# Substitutions in a nanobody against a UBC core domain

The surface covered by this nanobody was a largely helical patch of a UBC core domain-containing protein from Eubacteriales. Aliphatic and aromatic side chains lay among polar groups there, with loops completing the site.

Target sequence: MARKFLKPRALTLTQQEMNLKKTYGELIKSCLISKGELKCIMHLQPSLESQIYTIKITYKYTDKFPKVWLLFPNLEKVKGKYPHHKYEFDSMGHPRLCVYFPGYREWNPTMDIALSFVPWIITWLNTYEYWIITGKWSYDESPRAISRKDL

Starting nanobody: AVQLQASGGGFVQPGGSLRLSCAASGFIFSIFAMGWFRQAPGKEREFVSAILWVTGITYYADSVKGRFTISRDNSKNTVYLQMNSLRAEDTATYYCAAQTGGDPTTPGSYTYWGQGTQVTVSS

Predicted complex (target, then binder):
């Protein structure tokens, strides 16, 4: 009998929590699972010259993908406008960050949040800081960013 | 794109030391981890060491643990590999690489690659 090929399995919330704590250590300020939802609060300094950001990651097993909010600092504006790469603000004024790119940064439940989603948050923060200085949002973080119709 | 320039290779006797450097330039905002890989003639490229950009957490192949030390100078966007107690089997071309995410020990997760620098350990 030929052996069945194994498909990747979704990571559990517990596996995601353990992986976040293992990878980021003291940068994790809170990482708990309650009522079927992982909530992880982290401090991130994306580069040496960056300020420290406080972000919150949320993920329900049923949601297919995690979400991230910027808790501190408040987003800056350039020419009176917030960056386009965010979604809604929550009731406390925390913006949800858009860290996904079609064809490049697409998440699924078999992926490790610590080794995929968090790196994308770090890239978003670095890109945001570049945008504050230059007014330009760089699309050069994808191996195929230029070939994807010159976004 | 990210450009990587590796340097510091050379000839050394067994038991000797070398320090490799890898300078990153270009759009470095996307870098999650940097690593060192090596390839001897006729062999597959293998993982040596890696360091996470933000946390400084390090990874080592079992064959180099205790002898090699990876470090990063954040102000210079440069990663170093201090190689001590070198052995003949360490002879290889050493490549630095950078990734935007994924398992830091897996070569296939690395997007950007340097040209390599030769390390030769021989009496």
């Amino acid at each position: 009998m030929a052996r069945k090929f194994l498909k990747p399995r979704a990571l559990t919330l517990t596996q995601q929590e353990m992986n976040l704590k293992k990878t980021y250590g003291e940068l994790i300020k809170s990482c708990l699972i309650s009522k079927g939802e992982l909530k992880c609060i982290m401090h991130l300094q994306p580069s040496l010259e960056s300020q420290i950001y406080t972000i919150k990651i949320t993920y329900k097993y049923t949601d297919k993908f995690p979400k991230v909010w910027l808790l501190f600092p408040n987003l800056e504006k350039v020419k009176g406008k917030y960056p386009h790469h965010k979604y809604e603000f929550d009731s406390m004024g925390h913006p949800r960050l858009c860290v996904y790119f079609p064809g490049y940064r697409e998440w699924n439940p078999t992926m490790d949040i610590a080794l995929s989603f968090v790196p994308w948050i770090i890239t978003w923060l670095n890109t945001y800081e570049y945008w504050i200085i230059t007014g330009k949002w760089s699309y050069d973080e994808s191996p195929r960013a230029i070939s994807r119709k010159d976004l | 794109a990210v450009q990587l320039q590796a340097s510091g290779g050379g000839f050394v006797q067994p038991g000797g030391s070398l320090r490799l450097s890898c300078a990153a330039s270009g759009f470095i905002f996307s870098i999650f981890a940097m690593g060192w890989f090596r390839q001897a003639p006729g062999k597959e490229r293998e993982f040596v060491s890696a360091i996470l950009w933000v946390t400084g957490i390090t990874y080592y192949a079992d064959s180099v643990k205790g002898r090699f030390t990876i470090s990063r100078d954040n102000s210079k966007n440069t990663v170093y590999l201090q190689m001590n107690s070198l052995r003949a089997e360490d002879t290889a071309t050493y490549y630095c690489a950078a990734q935007t995410g994924g398992d830091p020990t897996t070569p296939g997760s690395y997007t950007y690659w340097g040209q390599g620098t030769q390390v030769t350990v021989s009496s």

All structures and binding effects were computed rather than measured, and they may be mistaken. Residues are numbered sequentially along each chain, without an antibody numbering scheme.

In the binder's first binding loop, CDR1, Phe27 rested against target Ser138, Phe29 against target Asn126 and Tyr130, and Phe32 against target Leu115 and Pro119. In CDR2, Val54 met target Ile122 and Thr55 met target Tyr24. Framework Asn74 touched target Leu48, while Gly102 of CDR3 formed a backbone-to-backbone hydrogen bond with target Leu115.

Every substitution was made in the binder. Each design was compared with its parent sequence, the best up to that point, and substitutions were carried forward only where stated.

## Leu52Tyr

Leu52Tyr was predicted to weaken binding. This CDR2 leucine had only grazed target Thr23, yet with tyrosine the nanobody could not be placed reliably. A larger, rigid ring may have been hard to accommodate, although so slight a contact explained little.

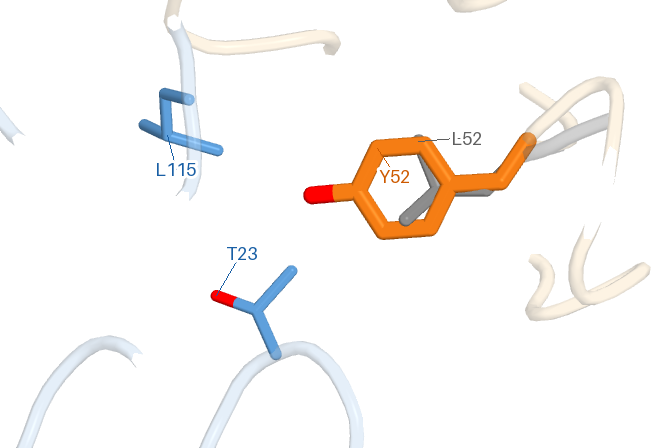
Leu52Tyr near target Thr23 and Leu115, with the old side chain in gray, the new one in orange and target residues in blue. In every panel, a dashed line is a polar contact in that particular model; the text goes by what most predictions agree on, which may be fewer bonds.

## Phe27His

The calculation disfavored Phe27His. The CDR1 phenylalanine had lain against target Ser138, and the variant gave no dependable model of the complex. Histidine is smaller and more polar, so it may have been a poorer cover for this part of the surface.

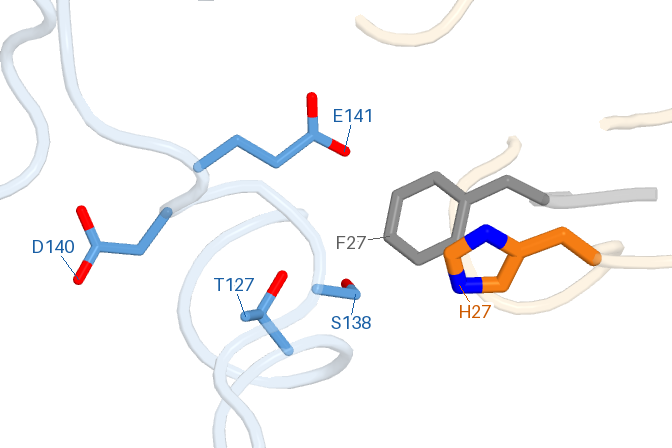
Phe27His beside target Thr127, Ser138, Asp140 and Glu141.

## Phe32Asp and Val54Phe

A design combining Phe32Asp and Val54Phe was expected to be a weaker binder. Both original residues had faced nonpolar partners: target Leu115 and Pro119 for Phe32, and target Ile122 for Val54. The new binding geometry was uncertain. Burying a carboxylate or crowding in a ring could each have been costly, and the pairing did not distinguish them.

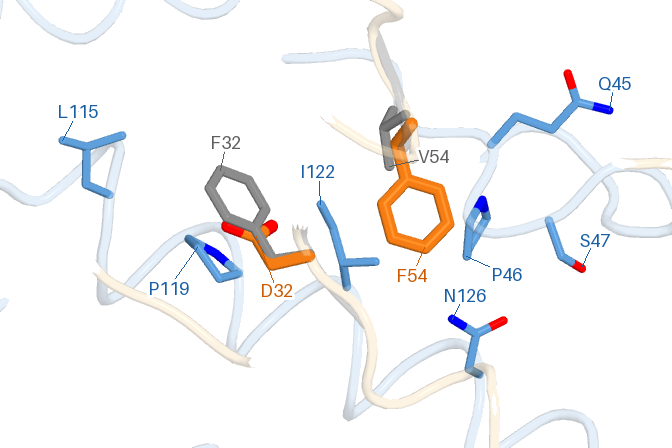
Phe32Asp and Val54Phe overlaid on the parent pose, near target Pro46, Leu115, Pro119 and Ile122.

## Val54Ile

Val54Ile was predicted to strengthen binding and entered the parent sequence. Isoleucine kept valine's contact with target Ile122, and in CDR3, binder Pro104 gained a contact with target Leu115. Isoleucine adds one carbon while remaining branched and nonpolar, which plausibly improved the fit against an aliphatic partner.

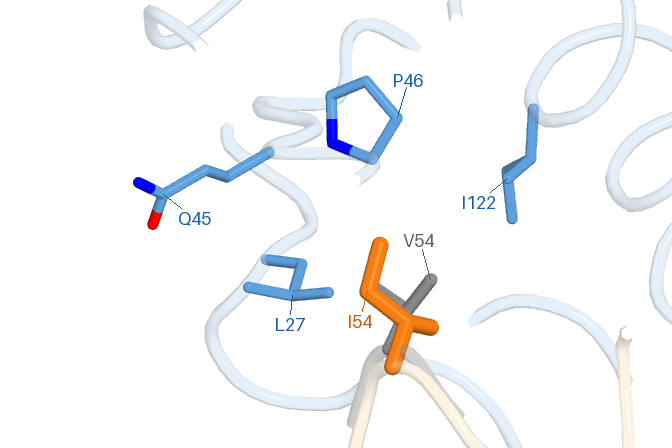
Val54Ile among target Leu27, Gln45, Pro46 and Ile122.

## Phe32Ile and Ile54Glu

Together, Phe32Ile and Ile54Glu were computed to be highly unfavorable. No trustworthy arrangement of the two proteins emerged. The first substitution removed the broad ring covering target Leu115 and Pro119, while the second introduced a charge where isoleucine had met target Ile122. Either could have disrupted the hydrophobic contact area.

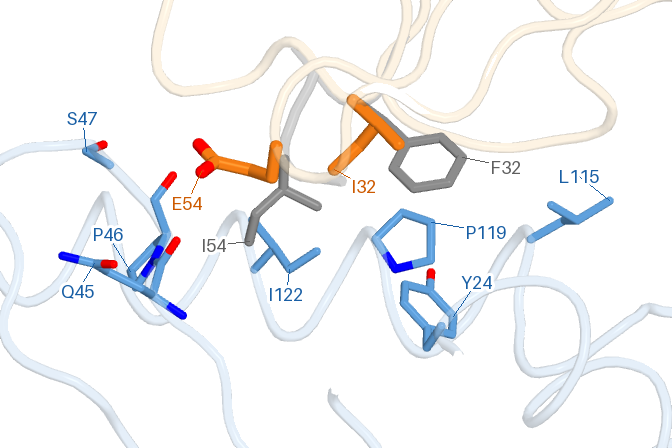
Phe32Ile and Ile54Glu superimposed on the parent pose, with target Tyr24, Leu115, Pro119 and Ile122.

## Ser30Leu

Ser30Leu was expected to hurt binding greatly. In the parent sequence, this CDR1 serine both touched target Tyr139 and hydrogen-bonded to it. Leucine has no hydroxyl and needs more room, so a lost bond or crowding may have been responsible, but the variant's placement was too uncertain to tell.

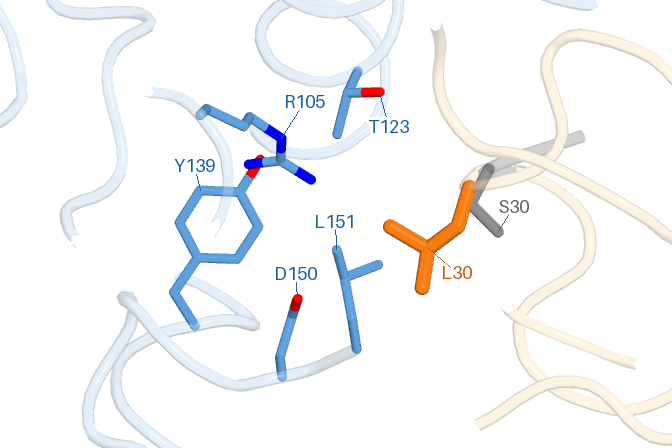
Ser30Leu near target Arg105, Thr123 and Tyr139.

## Ile57Lys

Ile57Lys was favored by the calculation and was carried forward with Val54Ile. Whereas the CDR2 isoleucine had leaned against target Thr23, lysine formed a hydrogen bond to the backbone of target Lys22. Its long, flexible side chain ends in an amino group well suited to a backbone carbonyl. Because the partner was the main chain, the like charges of the two lysines need not have conflicted.

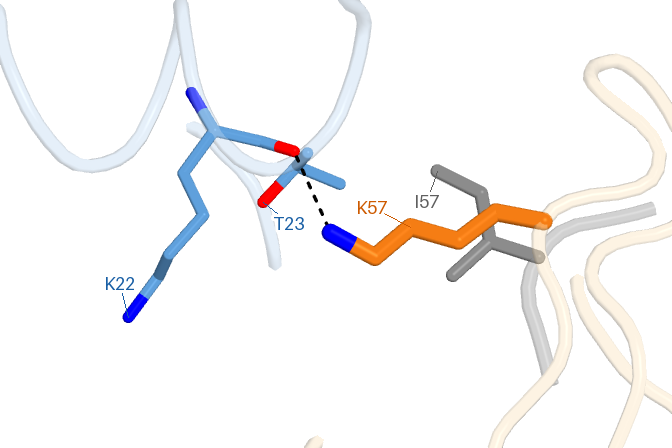
Ile57Lys beside target Lys22 and Thr23.

## Gly101Pro

Gly101Pro was predicted to weaken binding sharply. The CDR3 glycine had made only glancing contact with target Leu115 and Pro119, and the proline variant had no well-defined binding mode. Proline restricts backbone angles and lacks an amide hydrogen, so it may have distorted the loop that presented neighboring Gly102 to the target.

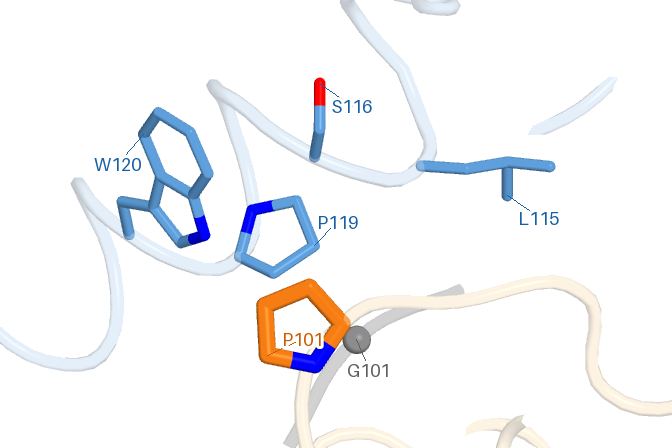
Gly101Pro overlaid on the parent pose, near target Leu115, Ser116, Pro119 and Trp120.

## Phe32Tyr and Thr55Trp

With Phe32Tyr and Thr55Trp, the nanobody was expected to be a much weaker binder. Tyrosine added a hydroxyl to the ring that had faced target Leu115 and Pro119, and tryptophan replaced a small residue beside target Tyr24. A buried polar group and excess bulk were both possible causes, though no reliable structure was obtained to support either.

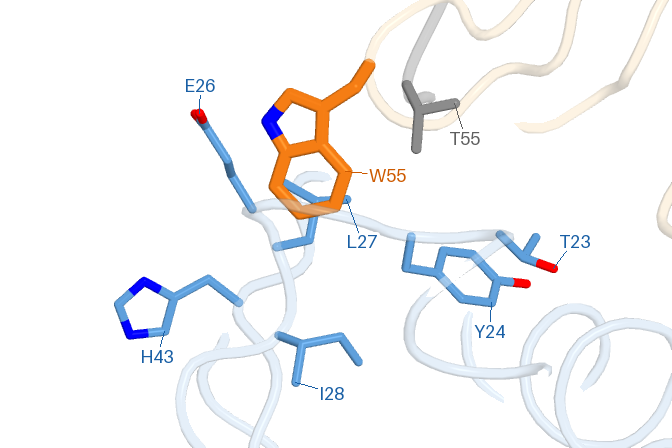
Thr55Trp laid onto the parent pose, with target Thr23, Tyr24, Leu27 and His43.

## Thr55Lys and Gly102Tyr

The calculation strongly disfavored Thr55Lys combined with Gly102Tyr, and left the complex unresolved. Lysine brought length and charge to the position adjoining target Tyr24. Tyrosine added a large ring where the binder's backbone had bonded to that of target Leu115. Glycine permits such close approaches, but the loss could not be assigned to its replacement alone.

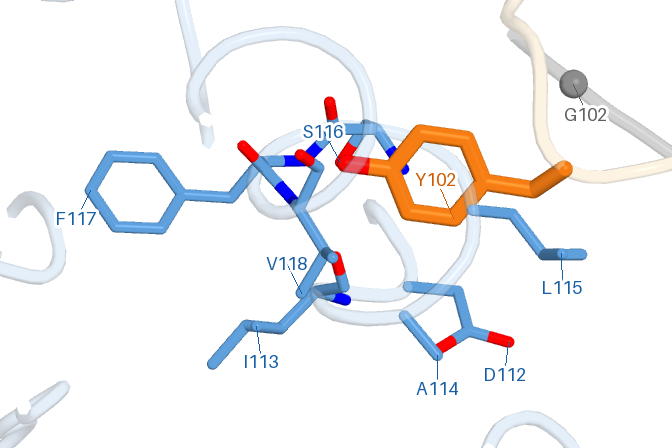
Gly102Tyr superimposed on the parent pose, along target residues Asp112 to Val118.

## Ile54Glu

On its own, Ile54Glu was computed to be very unfavorable. Isoleucine had offered target Ile122 a nonpolar partner, and the glutamate variant found no convincing position on the target. Stripping water from a carboxylate to set it against hydrocarbon was the likely penalty. This substitution could thus have sufficed for the earlier loss alongside Phe32Ile, whose own effect remained unknown.

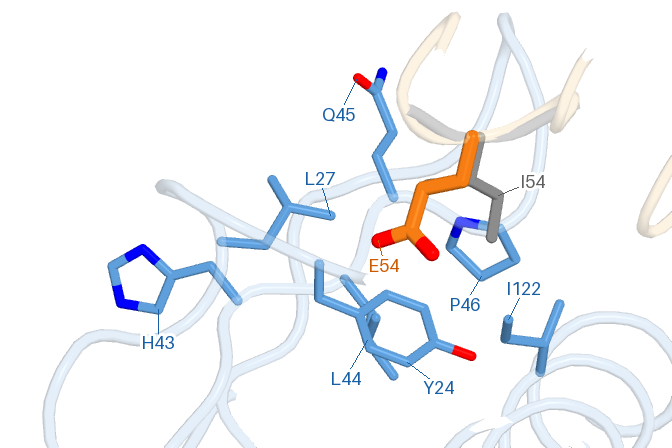
Ile54Glu overlaid on the parent pose, among target Tyr24, Leu27, Pro46 and Ile122.

## Ile54Tyr and Thr55Val

Ile54Tyr with Thr55Val was expected to hurt binding. Tyrosine retained the contact with target Ile122, reached target Leu27, Leu44, Gln45 and Pro46, and hydrogen-bonded to the Gln45 backbone. Valine touched target Tyr24, as threonine had.

However, the nanobody shifted, and a backbone hydrogen bond from binder Phe29 switched from target Asn126 to target Thr123. Accommodating the ring may have compromised the fit elsewhere, or the missing threonine hydroxyl may have mattered. Wider local contact did not ensure stronger predicted binding.

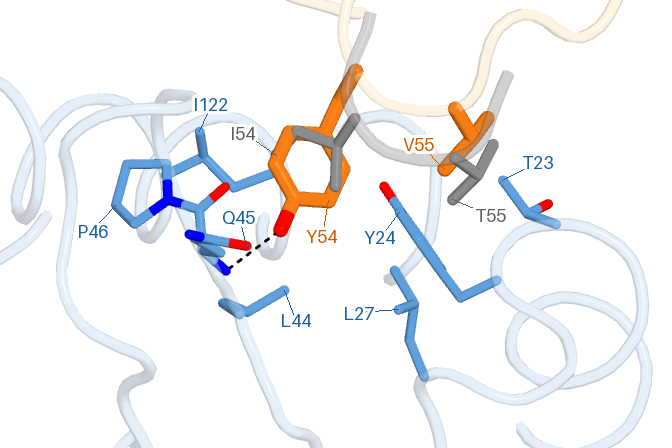
Ile54Tyr and Thr55Val with target Tyr24, Leu27, Leu44, Gln45, Pro46 and Ile122.

## Phe29Gln and Thr55Asn

Phe29Gln and Thr55Asn together were predicted to strengthen binding greatly, and both joined the parent sequence. Glutamine preserved the contact and backbone hydrogen bond with target Asn126 but gave up the contact with target Tyr130. Asparagine exchanged threonine's contact with target Tyr24 for one with target Leu27 and hydrogen-bonded to the backbone of target Thr23.

Nearby, binder Ile54 gained contacts with target Tyr24 and Leu27, and binder Lys57 with target Thr23. These changes suggested a more closely seated CDR2, although neither substitution could be credited separately.

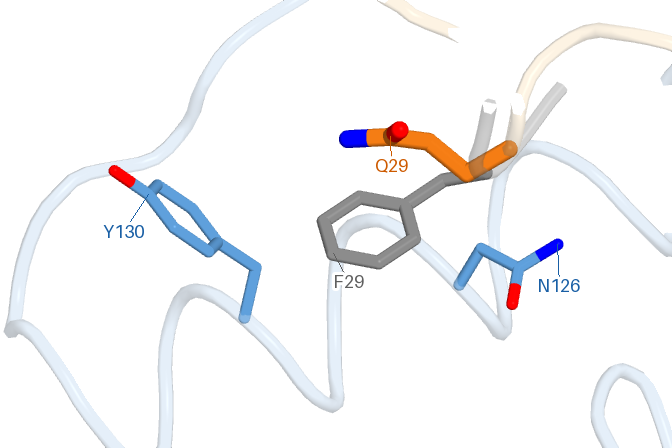
Phe29Gln beside target Asn126 and Tyr130.

## Phe27Lys and Gly102Ile

The design bearing Phe27Lys and Gly102Ile was expected to be a far weaker binder, and its orientation on the target was uncertain. Binder Phe27 had by now only brushed target Ser138, whereas Gly102 still made its backbone bond with target Leu115. A branched side chain may have obstructed that bond. Phe27Lys could also have contributed, since a more polar residue there had already been disfavored.

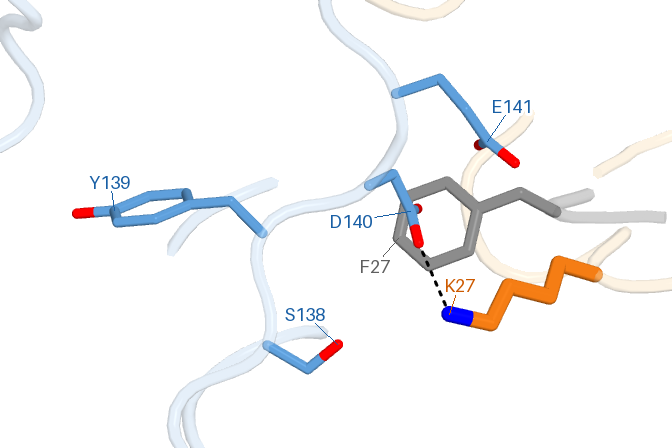
Phe27Lys near target Ser138, Tyr139, Asp140 and Glu141.

## Asn55Trp

Asn55Trp was heavily disfavored by the calculation, which yielded no credible bound arrangement. The compact asparagine had bonded to the backbone of target Thr23 while touching target Leu27. A bulky indole probably could not reproduce that geometry, consistent with the earlier design containing tryptophan here.

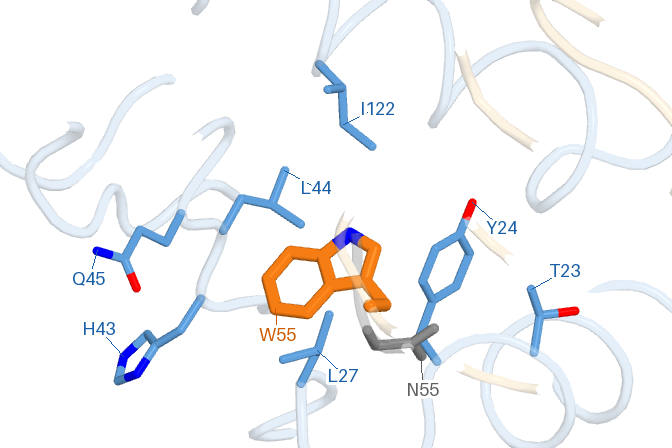
Asn55Trp laid onto the parent pose, near target Thr23, Tyr24, Leu27 and His43.

## Asn55Val

Asn55Val was computed to be unfavorable, so asparagine stayed. Valine sat against target Tyr24 and Leu27 but could not supply the hydrogen bond to target Thr23. Binder Phe32 also lost contact with target Tyr24, and binder Ile54 with target Tyr24 and Leu27. This single substitution suggested that the asparagine amide helped hold the surrounding nonpolar contacts in place.

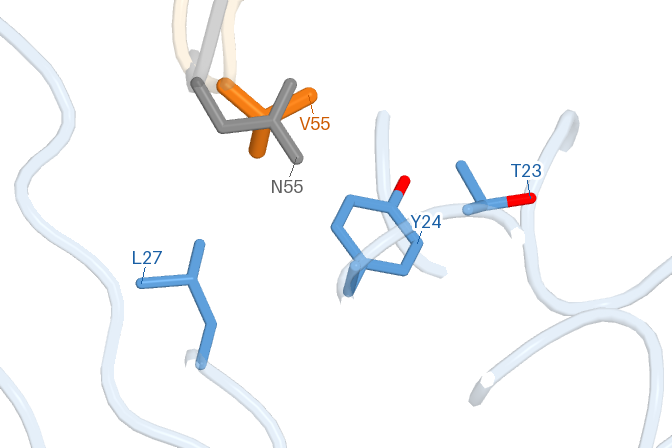
Asn55Val beside target Thr23, Tyr24 and Leu27.

## The resulting sequence and its interface

The best design carried Phe29Gln, Val54Ile, Thr55Asn and Ile57Lys. It was expected to be a much stronger binder than the starting nanobody, and its interface was modelled with confidence.

Final nanobody: AVQLQASGGGFVQPGGSLRLSCAASGFIQSIFAMGWFRQAPGKEREFVSAILWINGKTYYADSVKGRFTISRDNSKNTVYLQMNSLRAEDTATYYCAAQTGGDPTTPGSYTYWGQGTQVTVSS

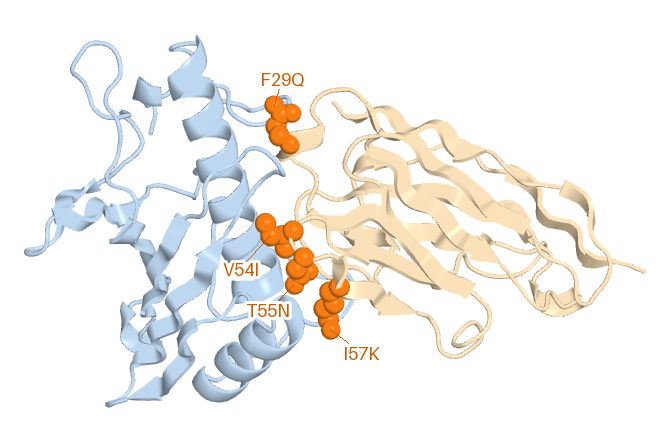
The whole final complex, with the target in pale blue, the binder in pale orange and side chains that differ from the start as orange spheres.

Against this target, the predictions favored a nonpolar center surrounded by hydrogen bonds involving backbone atoms. Binder Phe32 covered target Tyr24, Leu115 and Pro119, while a medium-sized aliphatic residue, binder Ile54, met target Tyr24, Leu27 and Ile122. Binder Pro104 and Asn74 added contacts with target Leu115 and Leu48, respectively.

Around that center, they favored a compact amide at binder position 55 and a long hydrogen-bond donor at 57, reaching the backbones of target Thr23 and Lys22. Glutamine at binder position 29, favored in company with Asn55, maintained the link to target Asn126. The predictions also supported keeping binder Phe27, Ser30, Leu52 and Gly101, as well as Phe32 and Gly102, although those last two were changed only in paired substitutions.

The binder changes that the predictions argued against most clearly were a negative charge at 54, a large ring at 55, leucine in place of the hydrogen-bonding serine at 30, and proline at 101.